Reading the interface of a minibinder against ribosomal protein uL18

The starting design is a helical minibinder of 63 residues that lays its second and third helices across the strands and neighbouring loops of its target, the large ribosomal subunit protein uL18 from Herminiimonas arsenicoxydans. All structures and binding outcomes here come from computation, and none has been measured.

Target sequence: MDKKQSRLRRGRQTRAKIAELKVIRLAVHRTNLHIYASIIGPDAKILASASTAEAEVRKELAGQSGAGGNVAAAALVGKRVAEKALKAGIAEVAFDRSGFRYHGRVKAVAEAAREAGLKF

Starting design: SRRDEKRAEIRRLLPRFSPENQRWVQAHQREYFADNGLSDAEEEALLADFIDFMRWLLRELAR

Predicted complex (target, then binder):
């Protein structure tokens, strides 16, 4: 009883802690002007973010004549948020499309984030 | 001005974030509005968009 119960309690606590770590979310938001991607951790902490409003993203997009549309911008945002997350030691997230359909710009964020190495 | 009104709204929204998140939001705000030749109209639109972002983020953090 004591040994088995101690092991079961440790197992449950470990699994609960892993589940809490797995609630780190990649959340995506679109406005008419910009695409935002944020990594939100447990306890409602912002861990990383990227958007088309960032100076480096604006500069890179400004160099594209005829622009690749909002999908290309979304891909760049997805790549950047994933790079920031990985640099911060975050490799796994749950994707949260925040009520947006999984297509177009939202899909481009997610696919680019996966290609950059973020797992979800 | 309309820009000043939007800057005031950002100041009103900021305390609704935790102190830890406030530091992040302020740092992000500085990058968004780094002086890169924005016209007055472009800056006003970005201020409005940043307010929308802040409101969305408050909702996400409350979930």
């Amino acid at each position: 009883m004591d040994k088995k119960q101690s092991r079961l309690r440790r197992g449950r606590q470990t699994r609960a802690k892993i589940a809490e770590l797995k609630v780190i979310r990649l959340a995506v938001h679109r406005t008419n002007l910009h695409i935002y991607a944020s990594i939100i951790g447990p306890d409602a902490k912002i861990l990383a973010s990227a958007s088309t409003a960032e100076a480096e993203v604006r500069k890179e997009l400004a160099g594209q004549s005829g622009a690749g549309g909002n999908v290309a911008a979304a891909a760049l945002v997805g790549k950047r948020v994933a790079e920031k997350a990985l640099k911060a030691g975050i490799a796994e997230v749950a994707f949260d499309r925040s009520g947006f359909r999984y297509h177009g710009r939202v899909k481009a964020v997610a696919e680019a984030a996966r290609e950059a190495g973020l797992k979800f | 001005s309309r820009r000043d009104e939007k800057r005031a709204e950002i100041r009103r929204l900021l305390p609704r974030f935790s102190p830890e998140n406030q530091r992040w939001v302020q740092a992000h705000q500085r990058e968004y509005f780094a002086d890169n030749g924005l016209s007055d109209a472009e800056e006003e639109a970005l201020l409005a968009d940043f307010i929308d972002f802040m409101r969305w983020l408050l909702r996400e953090l409350a979930r």

On binder helix 2, N21 hydrogen bonds to the backbone of target A44 and I46, W24 rests against target I46 and S49, and Y32 reaches target Y36, S51 and A53. On helix 3, D49 and D52 form hydrogen bonds around target H29, T31 and Y36, while F53, W56, L57 and L61 supply nonpolar contacts. At the binder's end, E60 forms a salt bridge with target R25, and R63 forms one with target D96. Each mutant is made from the best design so far, initially this one, and compared with it.

What does L46→F/E60→W do to the starting design?

Result: Predicted affinity is about the same, so the start is retained. Binder F46 meets target L33. W60 gives up the salt bridge to target R25, but lies against that residue and hydrogen bonds to target D96, whose negative charge sat close to the old glutamate. These gains and losses may offset each other.

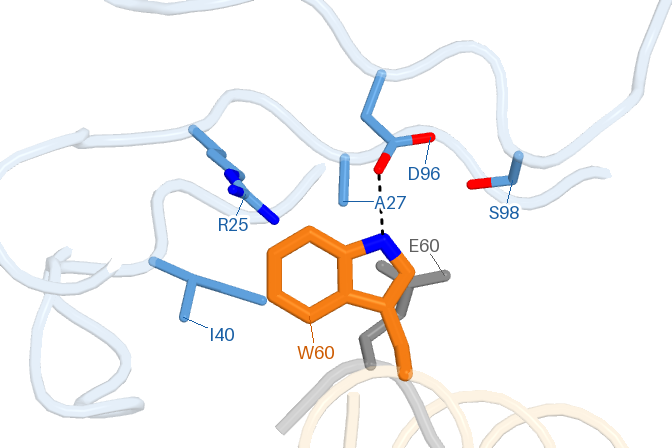
E60→W among target R25, A27, I40 and D96, with the old side chain gray, the new one orange and target residues blue. Only one of the repeated predictions is pictured each time, with dashes for its possible hydrogen bonds; the description keeps to bonds found in a majority of the models.

How does D52→A/E60→P fare?

Result: This mutant is predicted to bind far more weakly. Binder A52 cannot hydrogen bond to target H29, P60 loses the links to target R25, and binder R63 parts from target D96. Proline lacks the backbone hydrogen that a helix needs, so it may distort the end of helix 3, though the two substitutions cannot be judged separately.

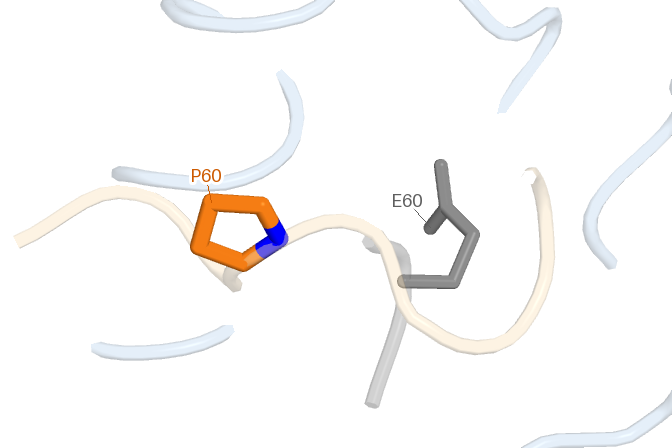
E60→P, with the old binder laid onto the new pose.

What follows from E20→M/R63→A?

Result: Predicted affinity decreases. Binder E20 lay against target K45 and binder R63 paired with target D96, whereas neither replacement keeps a lasting contact. Removing charges that complement the target is a plausible cause.

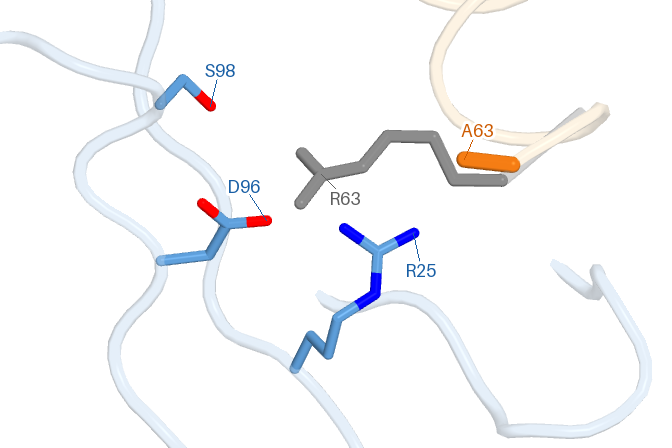
R63→A beside target R25, D96 and S98.

Does D52→L/L61→A change the prediction?

Result: The pair is predicted to be harmless, but brings no gain and is not kept. Binder L52 stays against target T31 without the hydrogen bond to target H29, and A61 gives up most of the leucine's contact with target A44 and I46. Neither interaction appears essential in this setting.

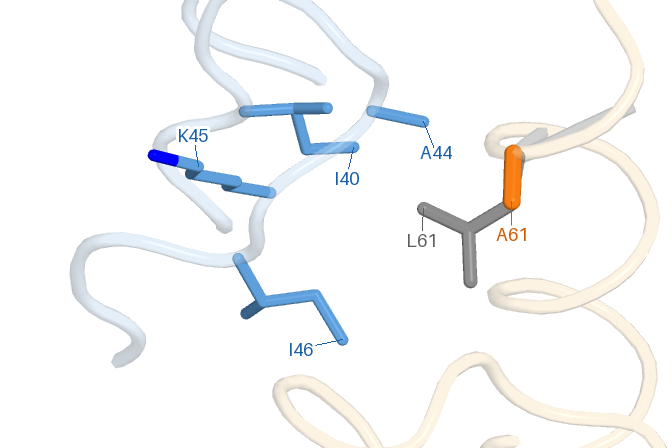
L61→A near target I40, A44, K45 and I46.

And what about D52→L/L61→M?

Result: This mutant is a poorer predicted binder than the start. Binder L52 behaves as before, and M61 still touches target A44 and I46. Only position 61 differs from the previous mutant, which suggests that methionine suits it less well than alanine. The contacts do not explain why.

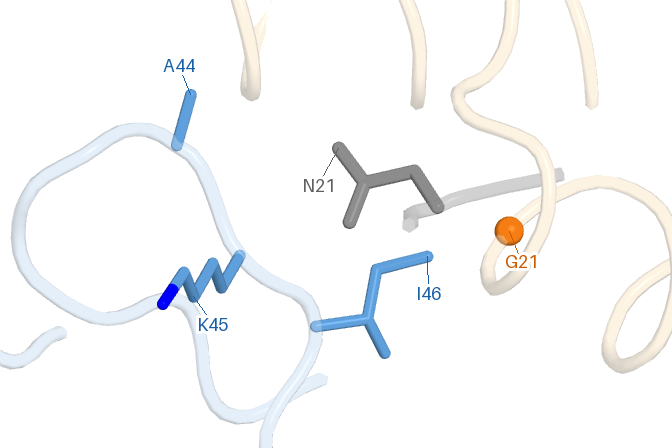
L61→M near target I40, A44, K45 and I46.

How does the design respond to N21→G/F50→V?

Result: Predicted affinity decreases sharply. Binder G21 has no side chain to bond with the backbone of target A44 and I46, and glycine also tends to loosen a helix. Binder F50 only grazed target Y36, and V50 makes no stable contact. The larger visible loss is at position 21, although both substitutions may contribute.

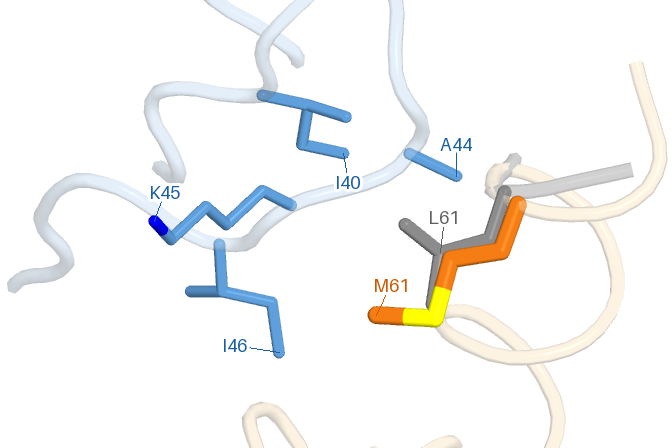
N21→G beside target A44, K45 and I46.

What happens with N21→I/W56→Q?

Result: Predicted binding is about unchanged, and the start remains the best design so far. Binder I21 loses the hydrogen bonds but still leans on target I46. Q56 trades the tryptophan's broad strand coverage for contact with target H29 and a bond to the backbone of target R30. The pose shifts, and new bonds from binder D49 to the backbone of target N32 and L33 may compensate.

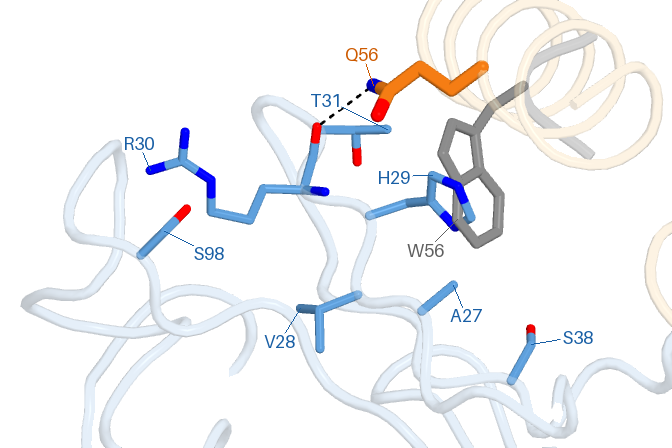
W56→Q among target A27, V28, H29, R30 and S38.

Where does Y32→V/D52→S leave the design?

Result: The mutant is predicted to bind more tightly, and both substitutions are carried forward. Binder V32 lets go of target Y36 and S51, keeps target A53, and bonds through its backbone to target R58. S52 preserves the hydrogen bond to target H29 without a charge. Binder H28 gains contact with target A50, while W24 reaches target L47 and the backbone of I46. The smaller valine may let helix 2 settle better, but its effect is not isolated.

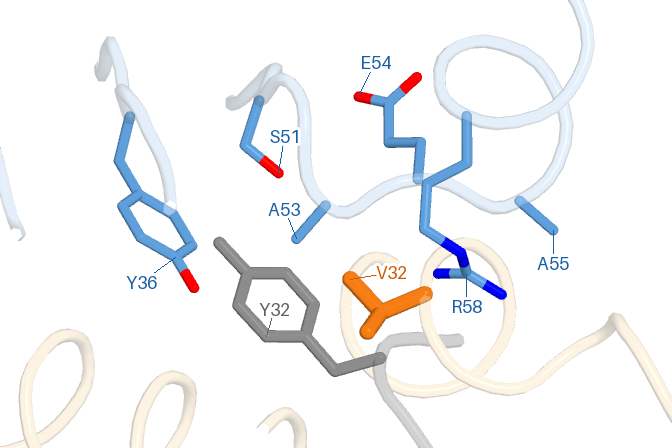
Y32→V with target Y36, S51, A53 and R58.

What is the effect of V32→K/E60→F on this new background?

Result: It is a far poorer predicted binder. Binder K32 keeps the valine's contacts but puts a positive charge near target R58, and binder H28 loses target A50 and S51. F60 replaces the salt bridge to target R25 with nonpolar contact. An aromatic residue at 60 was tolerated earlier, so a disturbed helix 2 is a reasonable suspect, though an unproven one.

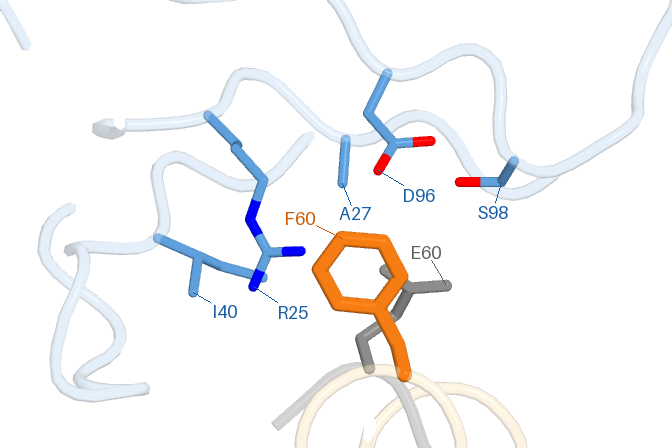
E60→F among target R25, A27, I40 and D96.

How does D35→M/S52→L compare?

Result: The pair is predicted to be harmful. In the binder's loop, M35 touches target A55 and K59 but forfeits the aspartate's salt bridge to target R58. L52 loses the hydrogen bond to target H29. The new nonpolar contacts apparently do not repay the polar ones removed.

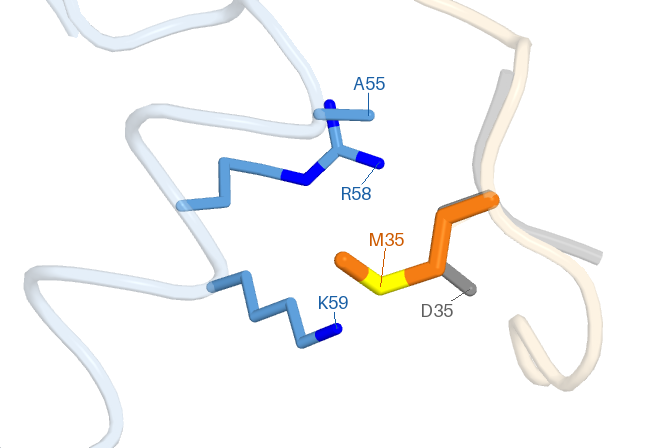
D35→M beside target A55, R58 and K59.

What comes of L46→Q/R63→I?

Result: The mutant is inferior by the score. Binder Q46 gains a hydrogen bond to target R58, while I63 abandons the salt bridge to target D96, and binder H28 loses some contact with target S49 and S51. An added hydrogen bond is no guarantee of a better interface overall.

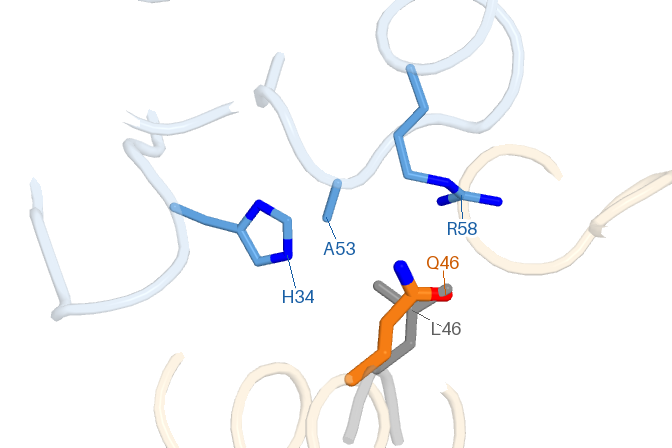
L46→Q near target H34, A53 and R58.

How is binding affected by D35→Y/D49→K?

Result: Predicted affinity decreases greatly. Binder Y35 rests against target K59 instead of pairing with target R58. K49 bonds to target H34 and, through its backbone, to target Y36, but loses target T31. Removing two acids and adding a lysine probably suits this basic target poorly.

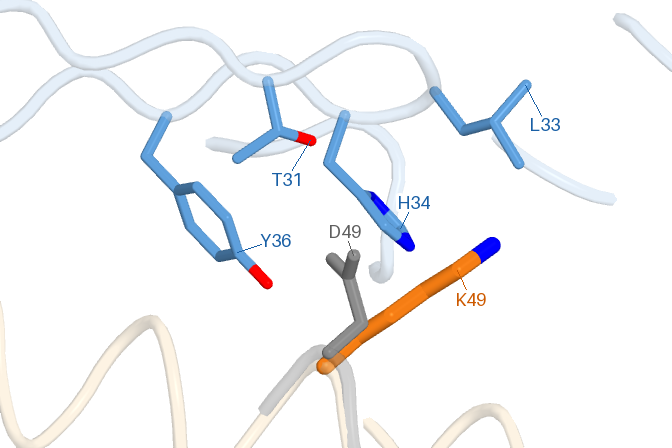
D49→K among target T31, L33, H34 and Y36.

What would you expect of D49→Y/F50→P?

Result: This mutant is predicted to bind more weakly. Binder Y49 spreads over target H34, Y36, S51 and A53 and bonds to S51, while binder H28 loses its own bond to that serine. P50 has no lasting target contact and may strain helix 3. Either competition for the serine or the proline could account for the decline.

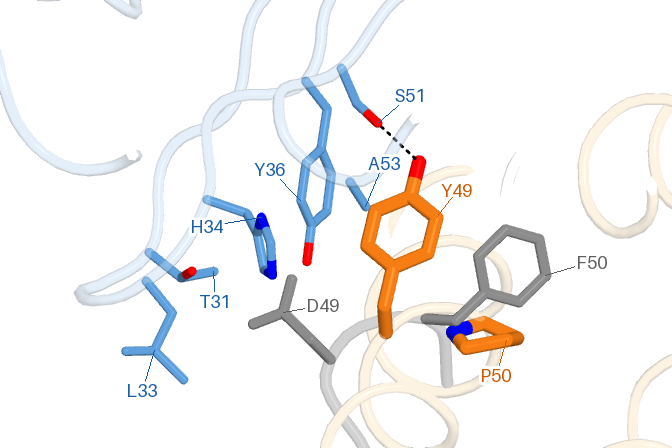
D49→Y/F50→P with target T31, H34, Y36, S51 and A53.

How does W24→A/F50→W turn out?

Result: Predicted affinity increases, and this becomes the best design so far. Binder A24 still touches target I46, though it loses the backbone hydrogen bond there and the contacts with target L47 and A48. W50 now sits against target Y36, which phenylalanine scarcely reached. The larger ring may supply the gain, or the small, helix-favoring alanine may help seat helix 2. The two are carried forward together.

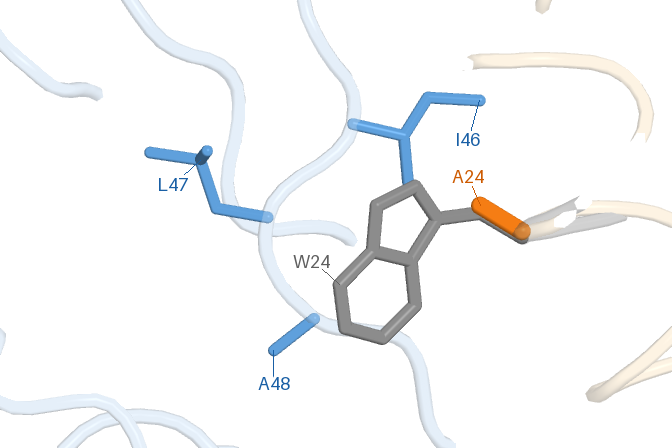
W24→A beside target I46, L47 and A48.

Does L57→Y/R63→I make a difference?

Result: It is about level by the score and is not adopted. Binder Y57 keeps target I46 and adds a hydrogen bond to target S38. That may balance the loss of the salt bridge from position 63 to target D96 and of the bond from binder S52 to target H29.

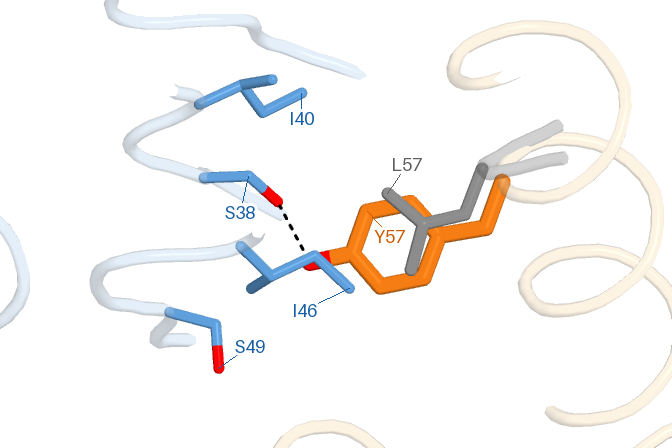
L57→Y among target S38, I40, I46 and S49.

What does H28→M/F53→Y bring?

Result: Predicted affinity holds roughly steady, so the design stays as it is. Binder M28 retains only target S49, losing the histidine's bond to target S51 and its contacts with A50 and E54. Y53 keeps its ring against target H29 and Y36 and adds a hydrogen bond to target S38, perhaps an even trade.

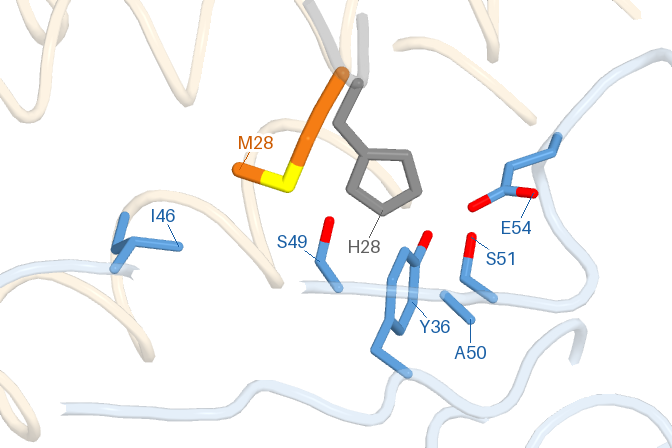
H28→M with target S49, A50, S51 and E54.

How does the interface take E31→D/D49→G?

Result: The substitutions are predicted to be harmless, with no advantage to carry forward. The shorter binder D31 stays by target E54 and A55 but loses the salt bridge to target K84. G49 has only a backbone bond to target Y36. The contacts do not readily explain why so much can be spared, although binder D35 and L46 pick up target A55 and A53, respectively.

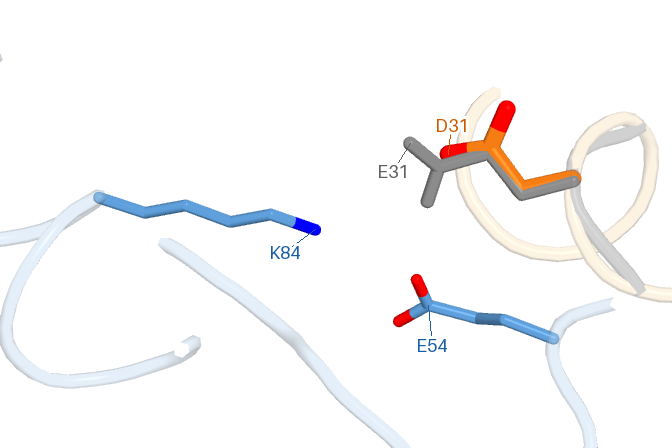
E31→D near target E54 and K84.

What is the outcome of F53→L/E60→D?

Result: The mutant is predicted to bind about as tightly, and the best design so far stands. Binder L53 still meets target H29 and Y36, and D60 keeps the salt bridge to target R25, though not the backbone hydrogen bond. Both seem to preserve enough of the original chemistry.

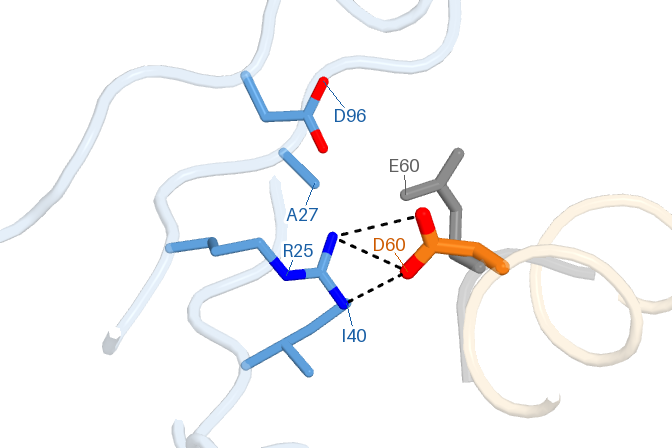
E60→D beside target R25, A27, I40 and D96.

The best design overall carries W24→A/Y32→V/F50→W/D52→S and is predicted to bind far more tightly than the start, with a confidently modelled interface.

Final sequence: SRRDEKRAEIRRLLPRFSPENQRAVQAHQREVFADNGLSDAEEEALLADWISFMRWLLRELAR

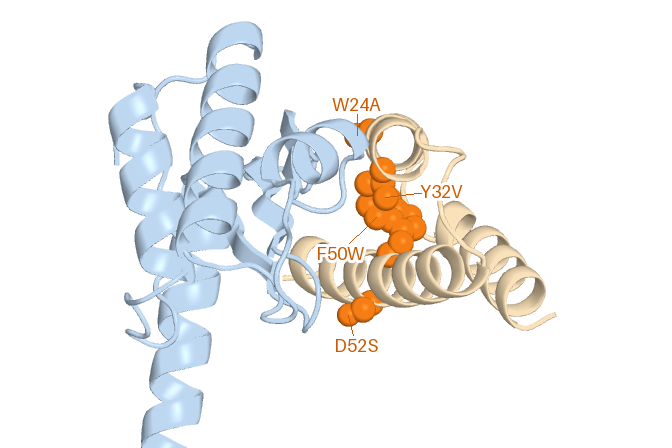
The whole final complex, with the target pale blue, the binder pale orange and side chains that differ from the start as orange spheres.

For this target, the predictions favor a nonpolar face on binder helix 3: W50 and F53 against target Y36, W56 over target A27 to H29, and L57 and L61 by target I46. They favor a small hydrogen-bonding residue at binder position 52 and compact side chains at 24 and 32, though these arrived in pairs and none earns credit alone. Position 21 appears to need a side chain that reaches target I46, as asparagine and isoleucine both do.

Around this core, the predictions favor complementary charges, with binder E20 by target K45, D35 by target R58, an acid at 60 by target R25, and R63 by target D96. Both mutants lacking binder D35 fare worse, whereas positions 28, 31, 49, 53, 56, 57, 60, 61 and 63 each tolerate a replacement in at least one pairing. The combinations they disfavor include proline in helix 3, glycine at 21, methionine at 61, and lysine at 32 or 49. Extra bulk is no sure route to tighter predicted binding, so each new contact should be weighed against what it displaces.